Mutating a minibinder against glutathione S-transferase U19

The target is glutathione S-transferase U19: MANEVILLDFWPSMFGMRTRIALREKGVEFEYREEDLRNKSPLLLQMNPIHKKIPVLIHNGKPVNESIIQVQYIDEVWSHKNPILPSDPYLRAQARFWADFIDKKLYDAQRKVWATKGEEQEAGKKDFIEILKTLESELGDKPYFSGDDFGYVDIALIGFYTWFPAYEKFANFSIESEVPKLIAWVKKCLQRESVAKSLPDPEKVTEFVSELRKKFVPE

The starting minibinder is: MREEIREALRQYVPDEPELLESLVDAVMYVYENTEAKNDPEKRQELLEEAASLVKSFSIEELKEALKAAKNPAQLLANLLWAFIDQFRG

Nothing here was measured experimentally; all structures and binding effects are computational predictions.

The starting design is the first template, and its variant D85->I, in helix 5, comes out behind in the prediction. The aspartate forms a salt bridge with target K53, which an uncharged isoleucine cannot do. Losing that polar pairing may be the cause, but the variant cannot be placed reliably on the target, so its contacts are unknown.

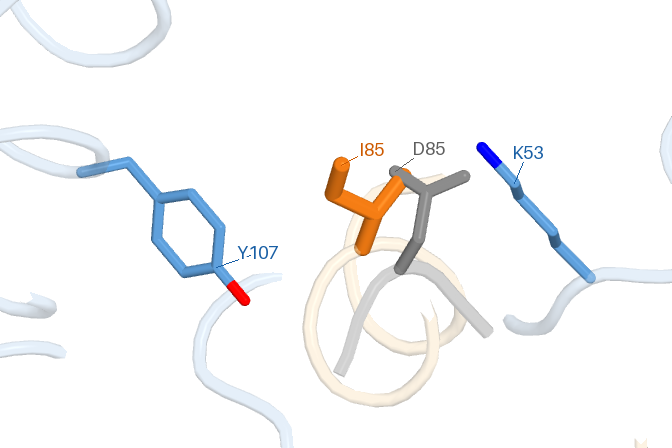
D85->I beside target K53 and Y107, with the old side chain gray, the new one orange and target residues blue. These views use one predicted model apiece and draw its polar contacts as dashes; some don't hold up in repeat predictions, and the text doesn't count them.

G89->H, at the binder's C-terminus, is inferior by the score. The glycine backbone hydrogen bonds to target I54 and S67. A side chain may disturb this close approach, although the modelled complex is too uncertain to show how. The template keeps its glycine.

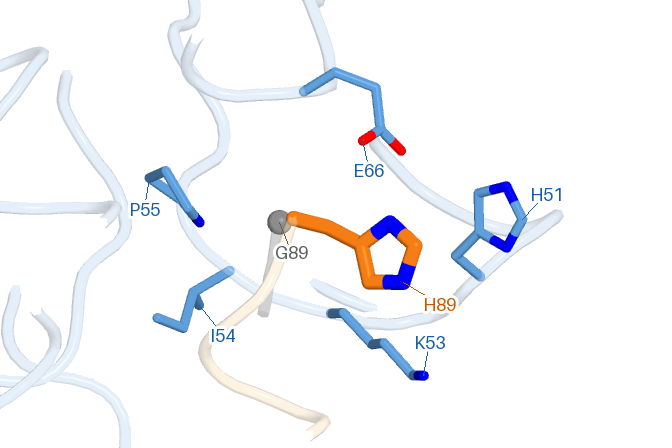
G89->H with target H51, K53, I54, P55 and E66.

With F87->M, at the end of helix 5, computed binding goes up. Phenylalanine lies against target F10, S13, L37, I54 and W163. Methionine retains the packing with F10, S13 and W163, along with the hydrogen bond from its backbone to S13. Its flexible, nonpolar chain may fit this largely hydrophobic pocket more easily than a rigid ring and let the helix settle differently. In keeping with that idea, binder L80, W81 and F83 gain contacts with target K215, F216 and L37, respectively, while binder Y29, E49 and L53 lose packing against the target's C-terminal stretch. This variant becomes the template.

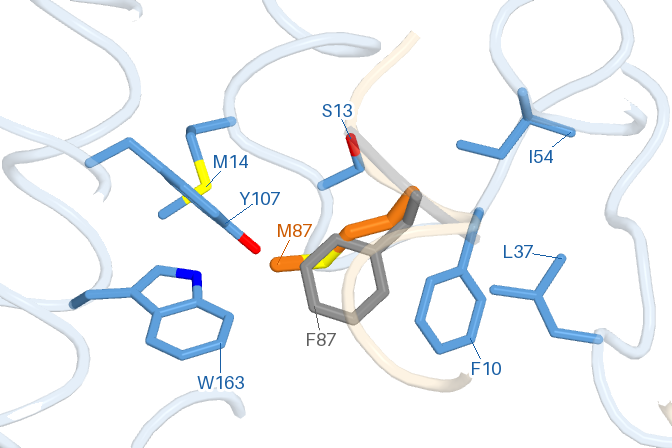
F87->M among target F10, S13, L37, I54 and W163.

The helix 5 pair L76->H/A77->R is predicted to bind more tightly. L76 has no lasting contact with the target, and A77 only grazes target F216. Afterwards, H76 brushes target K215, while R77 rests against F216 and forms a salt bridge with target E120. Binder Q86 also gains a hydrogen bond to the backbone of target L37. Arginine offers both a long stem for packing and a charged tip, but the benefit cannot be assigned to either mutation alone. Both are carried forward.

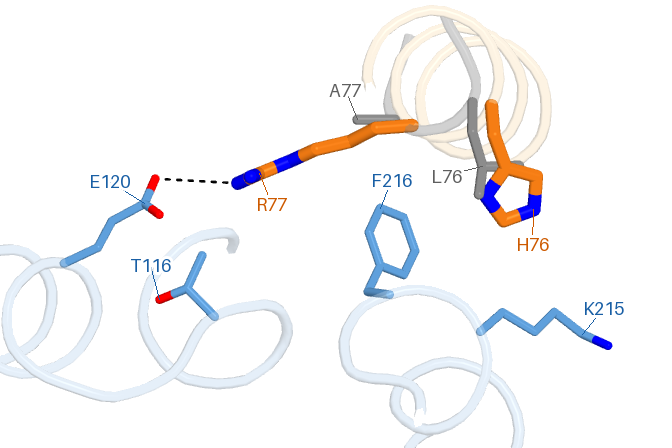
L76->H/A77->R with target T116, E120, K215 and F216.

L66->A, in helix 4, leaves computed binding about the same. Neither leucine nor alanine makes steady contact with the target here, which may be why trimming the side chain matters little. The template retains L66.

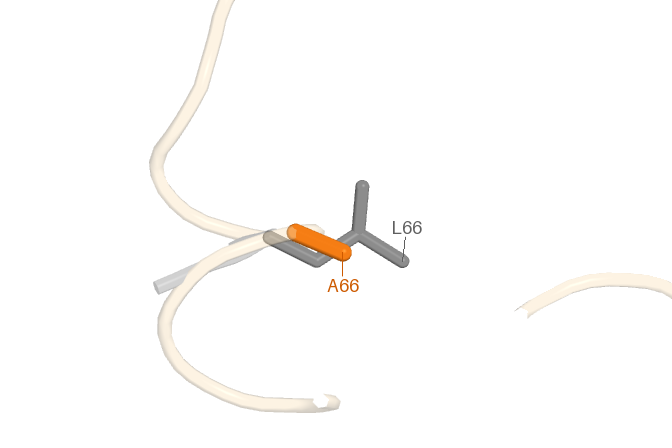
L66->A, with no target residue near enough to draw.

F57->L, in the loop after helix 3, is superior by the score. Neither side chain engages the target consistently, and elsewhere the salt bridge between binder R77 and target E120 disappears. The contacts therefore do not explain the gain. L57 joins M87, H76 and R77 in the template.

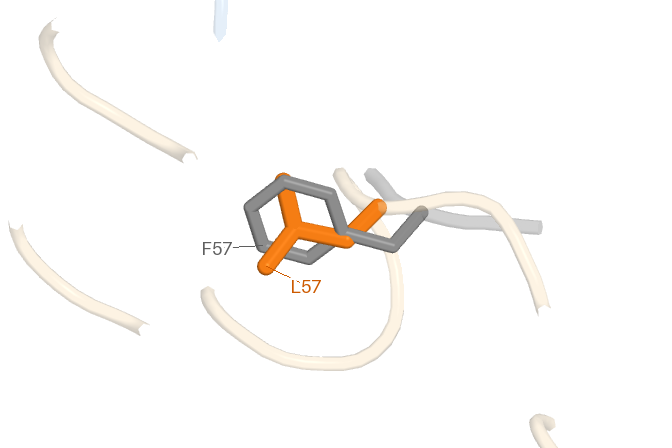
F57->L, with no target residue within drawing distance.

The variant S56->Q/L80->Y, which alters helices 3 and 5, is predicted to bind more weakly. Glutamine keeps the serine's packing against target R38 and adds a hydrogen bond to its backbone, and binder E49 gains a salt bridge with the same arginine. Tyrosine touches target K215 and F216 as leucine does, but binder I84 loses its contact with F216. The larger ring may disrupt neighboring packing by more than the new polar bonds repay, though the two mutations are not separated here. Neither is kept.

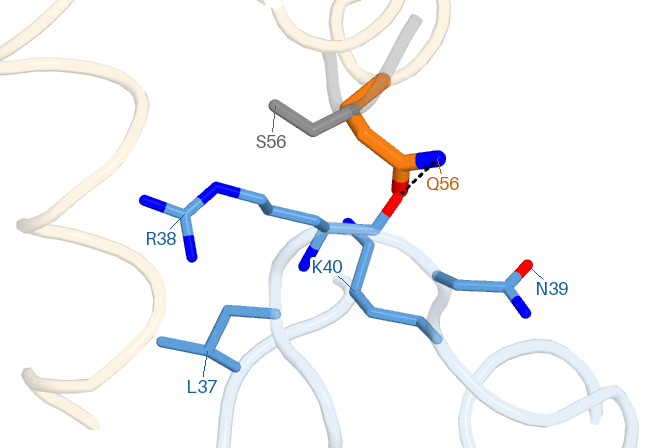
S56->Q beside target L37, R38, N39 and K40.

Computed binding goes down with Q86->I/M87->Q, at the end of helix 5. I86 still lies against target L37 and K40 and keeps the backbone pairing with target I54, but it cannot make glutamine's hydrogen bonds to K40 and the L37 backbone. Q87 stays on target S13 and finds a hydrogen bond to target Y107, yet gives up methionine's packing with F10, I54 and W163. The pair puts a nonpolar group where hydrogen bonds were made and an amide where hydrophobic contacts were made, and either mismatch could be responsible. The template is unchanged.

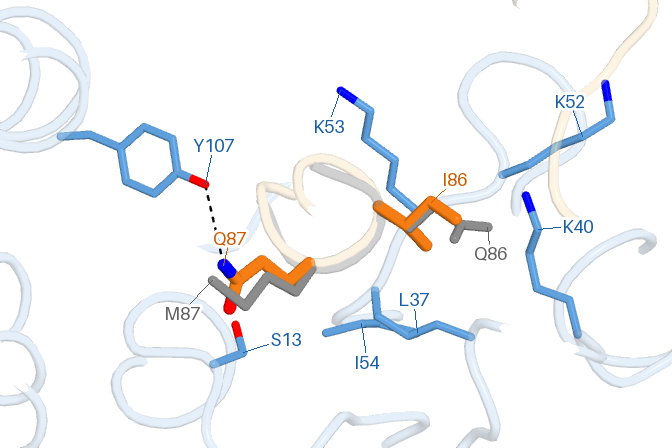
Q86->I/M87->Q with target S13, L37, K40, I54 and Y107.

E35->D/L80->F falls behind the template in the prediction and is set aside. Binder position 35 lies in a loop and has no stable target contact with either acid. F80 meets target K215 and F216 as leucine does, and binder E49 gains a salt bridge with target R38 and packing with K215. As in the tyrosine variant, however, binder I84 comes away from F216, which casts suspicion on an aromatic ring at position 80.

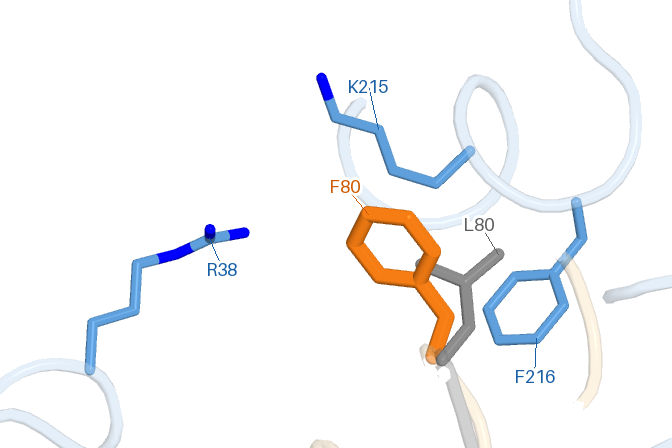
L80->F near target R38, K215 and F216.

G89->H, now made on the current template, lowers computed binding. This time the contacts can be read: histidine lies against target K53 and E66 and hydrogen bonds to E66, and binder E61 gains a salt bridge with K53. The bonds to target S67 survive, but the terminal residue's backbone pairing with target I54 does not. Binder Q86 loses its bond to the target L37 backbone and its packing with K40, and binder E49 loses its salt bridge with target K215. Making room for the ring seems to unseat the tail, and glycine stays.

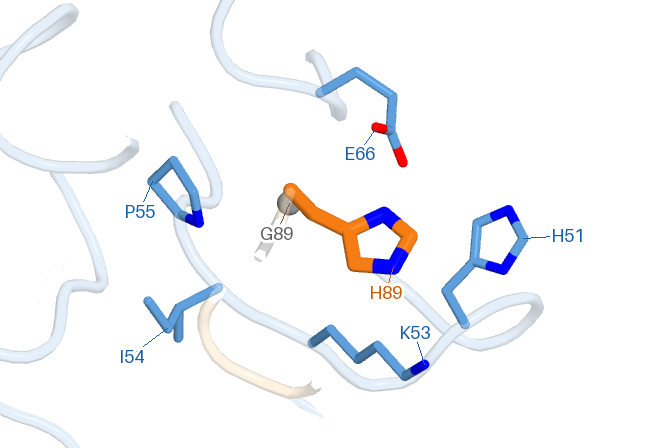
G89->H alongside target H51, K53, I54, P55 and E66.

R77->I, in helix 5, comes out about level with the template. Arginine by now only skims target F216, whereas isoleucine packs against it, and binder H76 gains a hydrogen bond to the backbone of target K215. These additions bring no clear advantage, but the result suggests that a positive charge at position 77 is dispensable in this template. R77 remains.

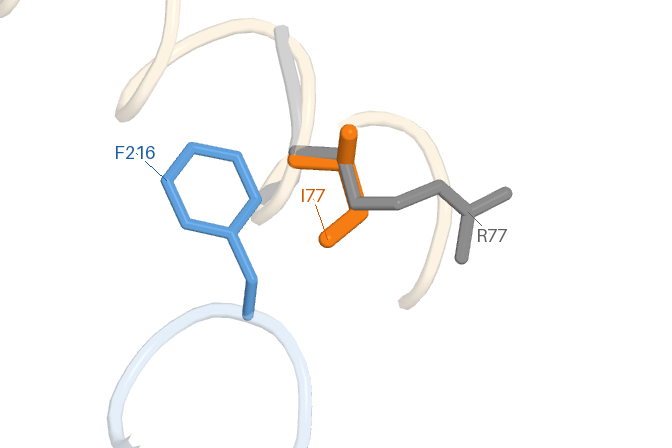
R77->I next to target F216.

On its own, L80->F is inferior by the score. The ring keeps leucine's partners, target K215 and F216, and binder E49 gains packing with K215, but binder I84 again loses F216. Phenylalanine is thus unfavorable without any change at position 35. Leucine, which is retained, probably leaves room for I84 to share F216 from one helical turn away.

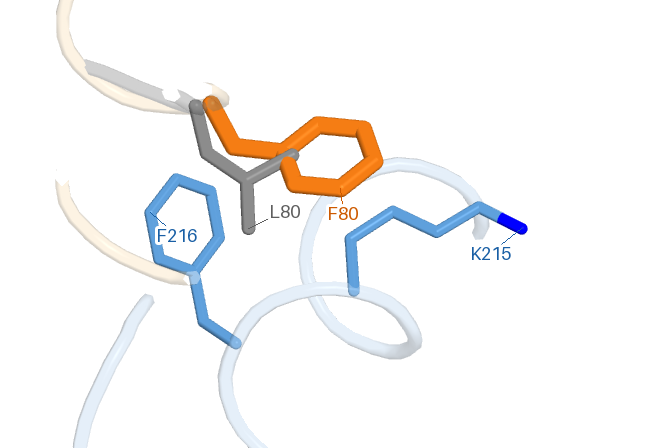
L80->F with target K215 and F216.

The G89->K variant is predicted to bind far more weakly. Lysine packs against target K53 and E66, forms a salt bridge with E66 and preserves the bonds to S67. Yet glycine's backbone pairing with target I54 is gone, and binder Q86 loses its hydrogen bond to target L37 and its packing with K40. A well-matched charge apparently cannot make up for a displaced tail. The mutation is not adopted.

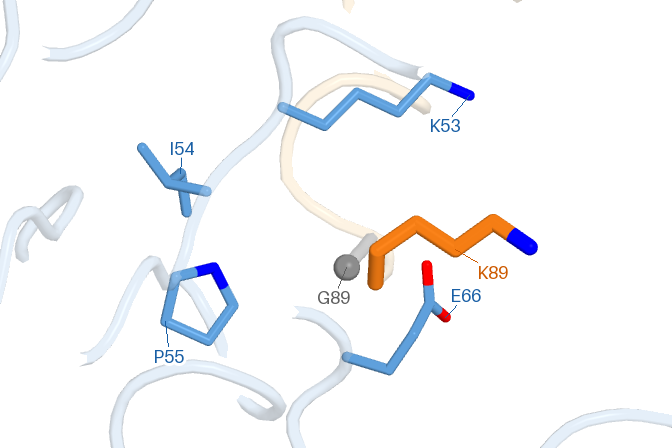
G89->K among target K53, I54, P55 and E66.

Q86->I/G89->F comes out far behind in the prediction. I86 adds packing with target K53 but forfeits the hydrogen bonds to target L37 and K40. F89 leans on target K53 and E66 and loses the backbone bond to I54. Elsewhere, binder R77 regains its salt bridge with target E120, while binder D85 loses the hydrogen bond it makes to target Y107 in the template. Both mutated positions shed hydrogen bonds, so both may contribute, and neither mutation is carried forward.

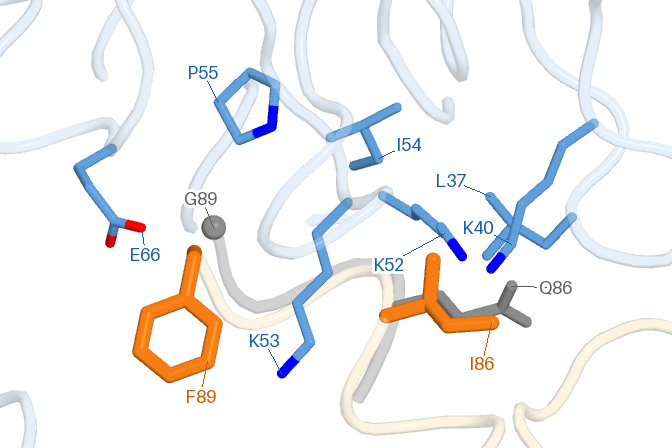
Q86->I/G89->F with target L37, K40, K53, I54 and E66.

For S52->A/M87->F, computed binding drops. In helix 3, alanine packs against target R38, which serine only brushes. The restored phenylalanine keeps all of methionine's partners and adds target L37, but the hydrogen bonds from binder D85 to target Y107 and from binder Q86 to the L37 backbone are lost. The ring may gain packing at its neighbors' expense. That would agree with the earlier single mutation at position 87, although A52 could also play a part. The template stands.

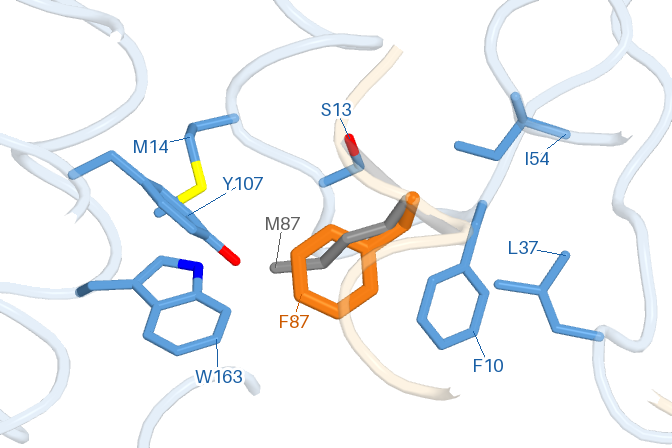
M87->F amid target F10, S13, L37, I54, Y107 and W163.

G89->F alone is far inferior by the score. The ring lies against target K53 and E66, and here the backbone bonds to both I54 and S67 persist. Binder R77 regains target E120, but binder Q86 loses its bond to target L37 and its packing with K40, just as with histidine and lysine. Loss of the I54 bond therefore cannot explain every result at position 89. A more consistent inference is that a large side chain there disturbs the seating of nearby Q86.

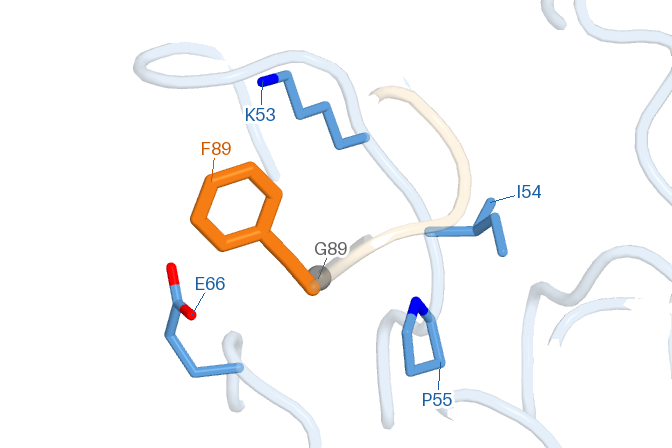
G89->F beside target K53, I54, P55 and E66.

The best design overall carries F57->L/L76->H/A77->R/F87->M. Its interface is modelled with confidence, and it is predicted to bind far more tightly than the start. Its sequence is: MREEIREALRQYVPDEPELLESLVDAVMYVYENTEAKNDPEKRQELLEEAASLVKSLSIEELKEALKAAKNPAQLHRNLLWAFIDQMRG

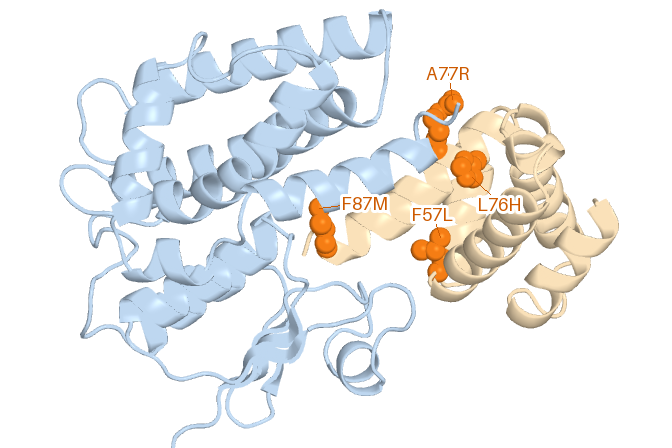
The whole final complex, with the target pale blue, the binder pale orange and the side chains that differ from the start as orange spheres.

The predictions favor a binder that meets this target mainly through helix 5 and the short tail after it. On the nonpolar face, binder L80, W81 and I84 share target F216, W81 also covers target R111, W114 and A115, and binder F83 rests on target L37 and R38. Leucine is preferred at position 80, and flexible, hydrophobic methionine at position 87, against target F10, I54 and W163.

The favored polar arrangement has binder D85 hydrogen bonding to target Y107, binder Q86 to target L37 and K40, and binder R88 pairing with target D108. Glycine at position 89 lets the backbone bond to target I54 and S67 without disturbing Q86. From helix 3, E49 and S56 add contacts with target K215 and R38. L57 is favored for reasons the contacts do not reveal, H76 and R77 are favored as a pair, and positions 66 and 77 tolerate alanine and isoleucine, respectively. The predictions argue against large side chains at 89, aromatic rings at 80 or 87, isoleucine at 85, and reversing the polar and nonpolar roles of 86 and 87. They also warn against adding a salt bridge or extra packing at the cost of contacts that neighboring residues already make.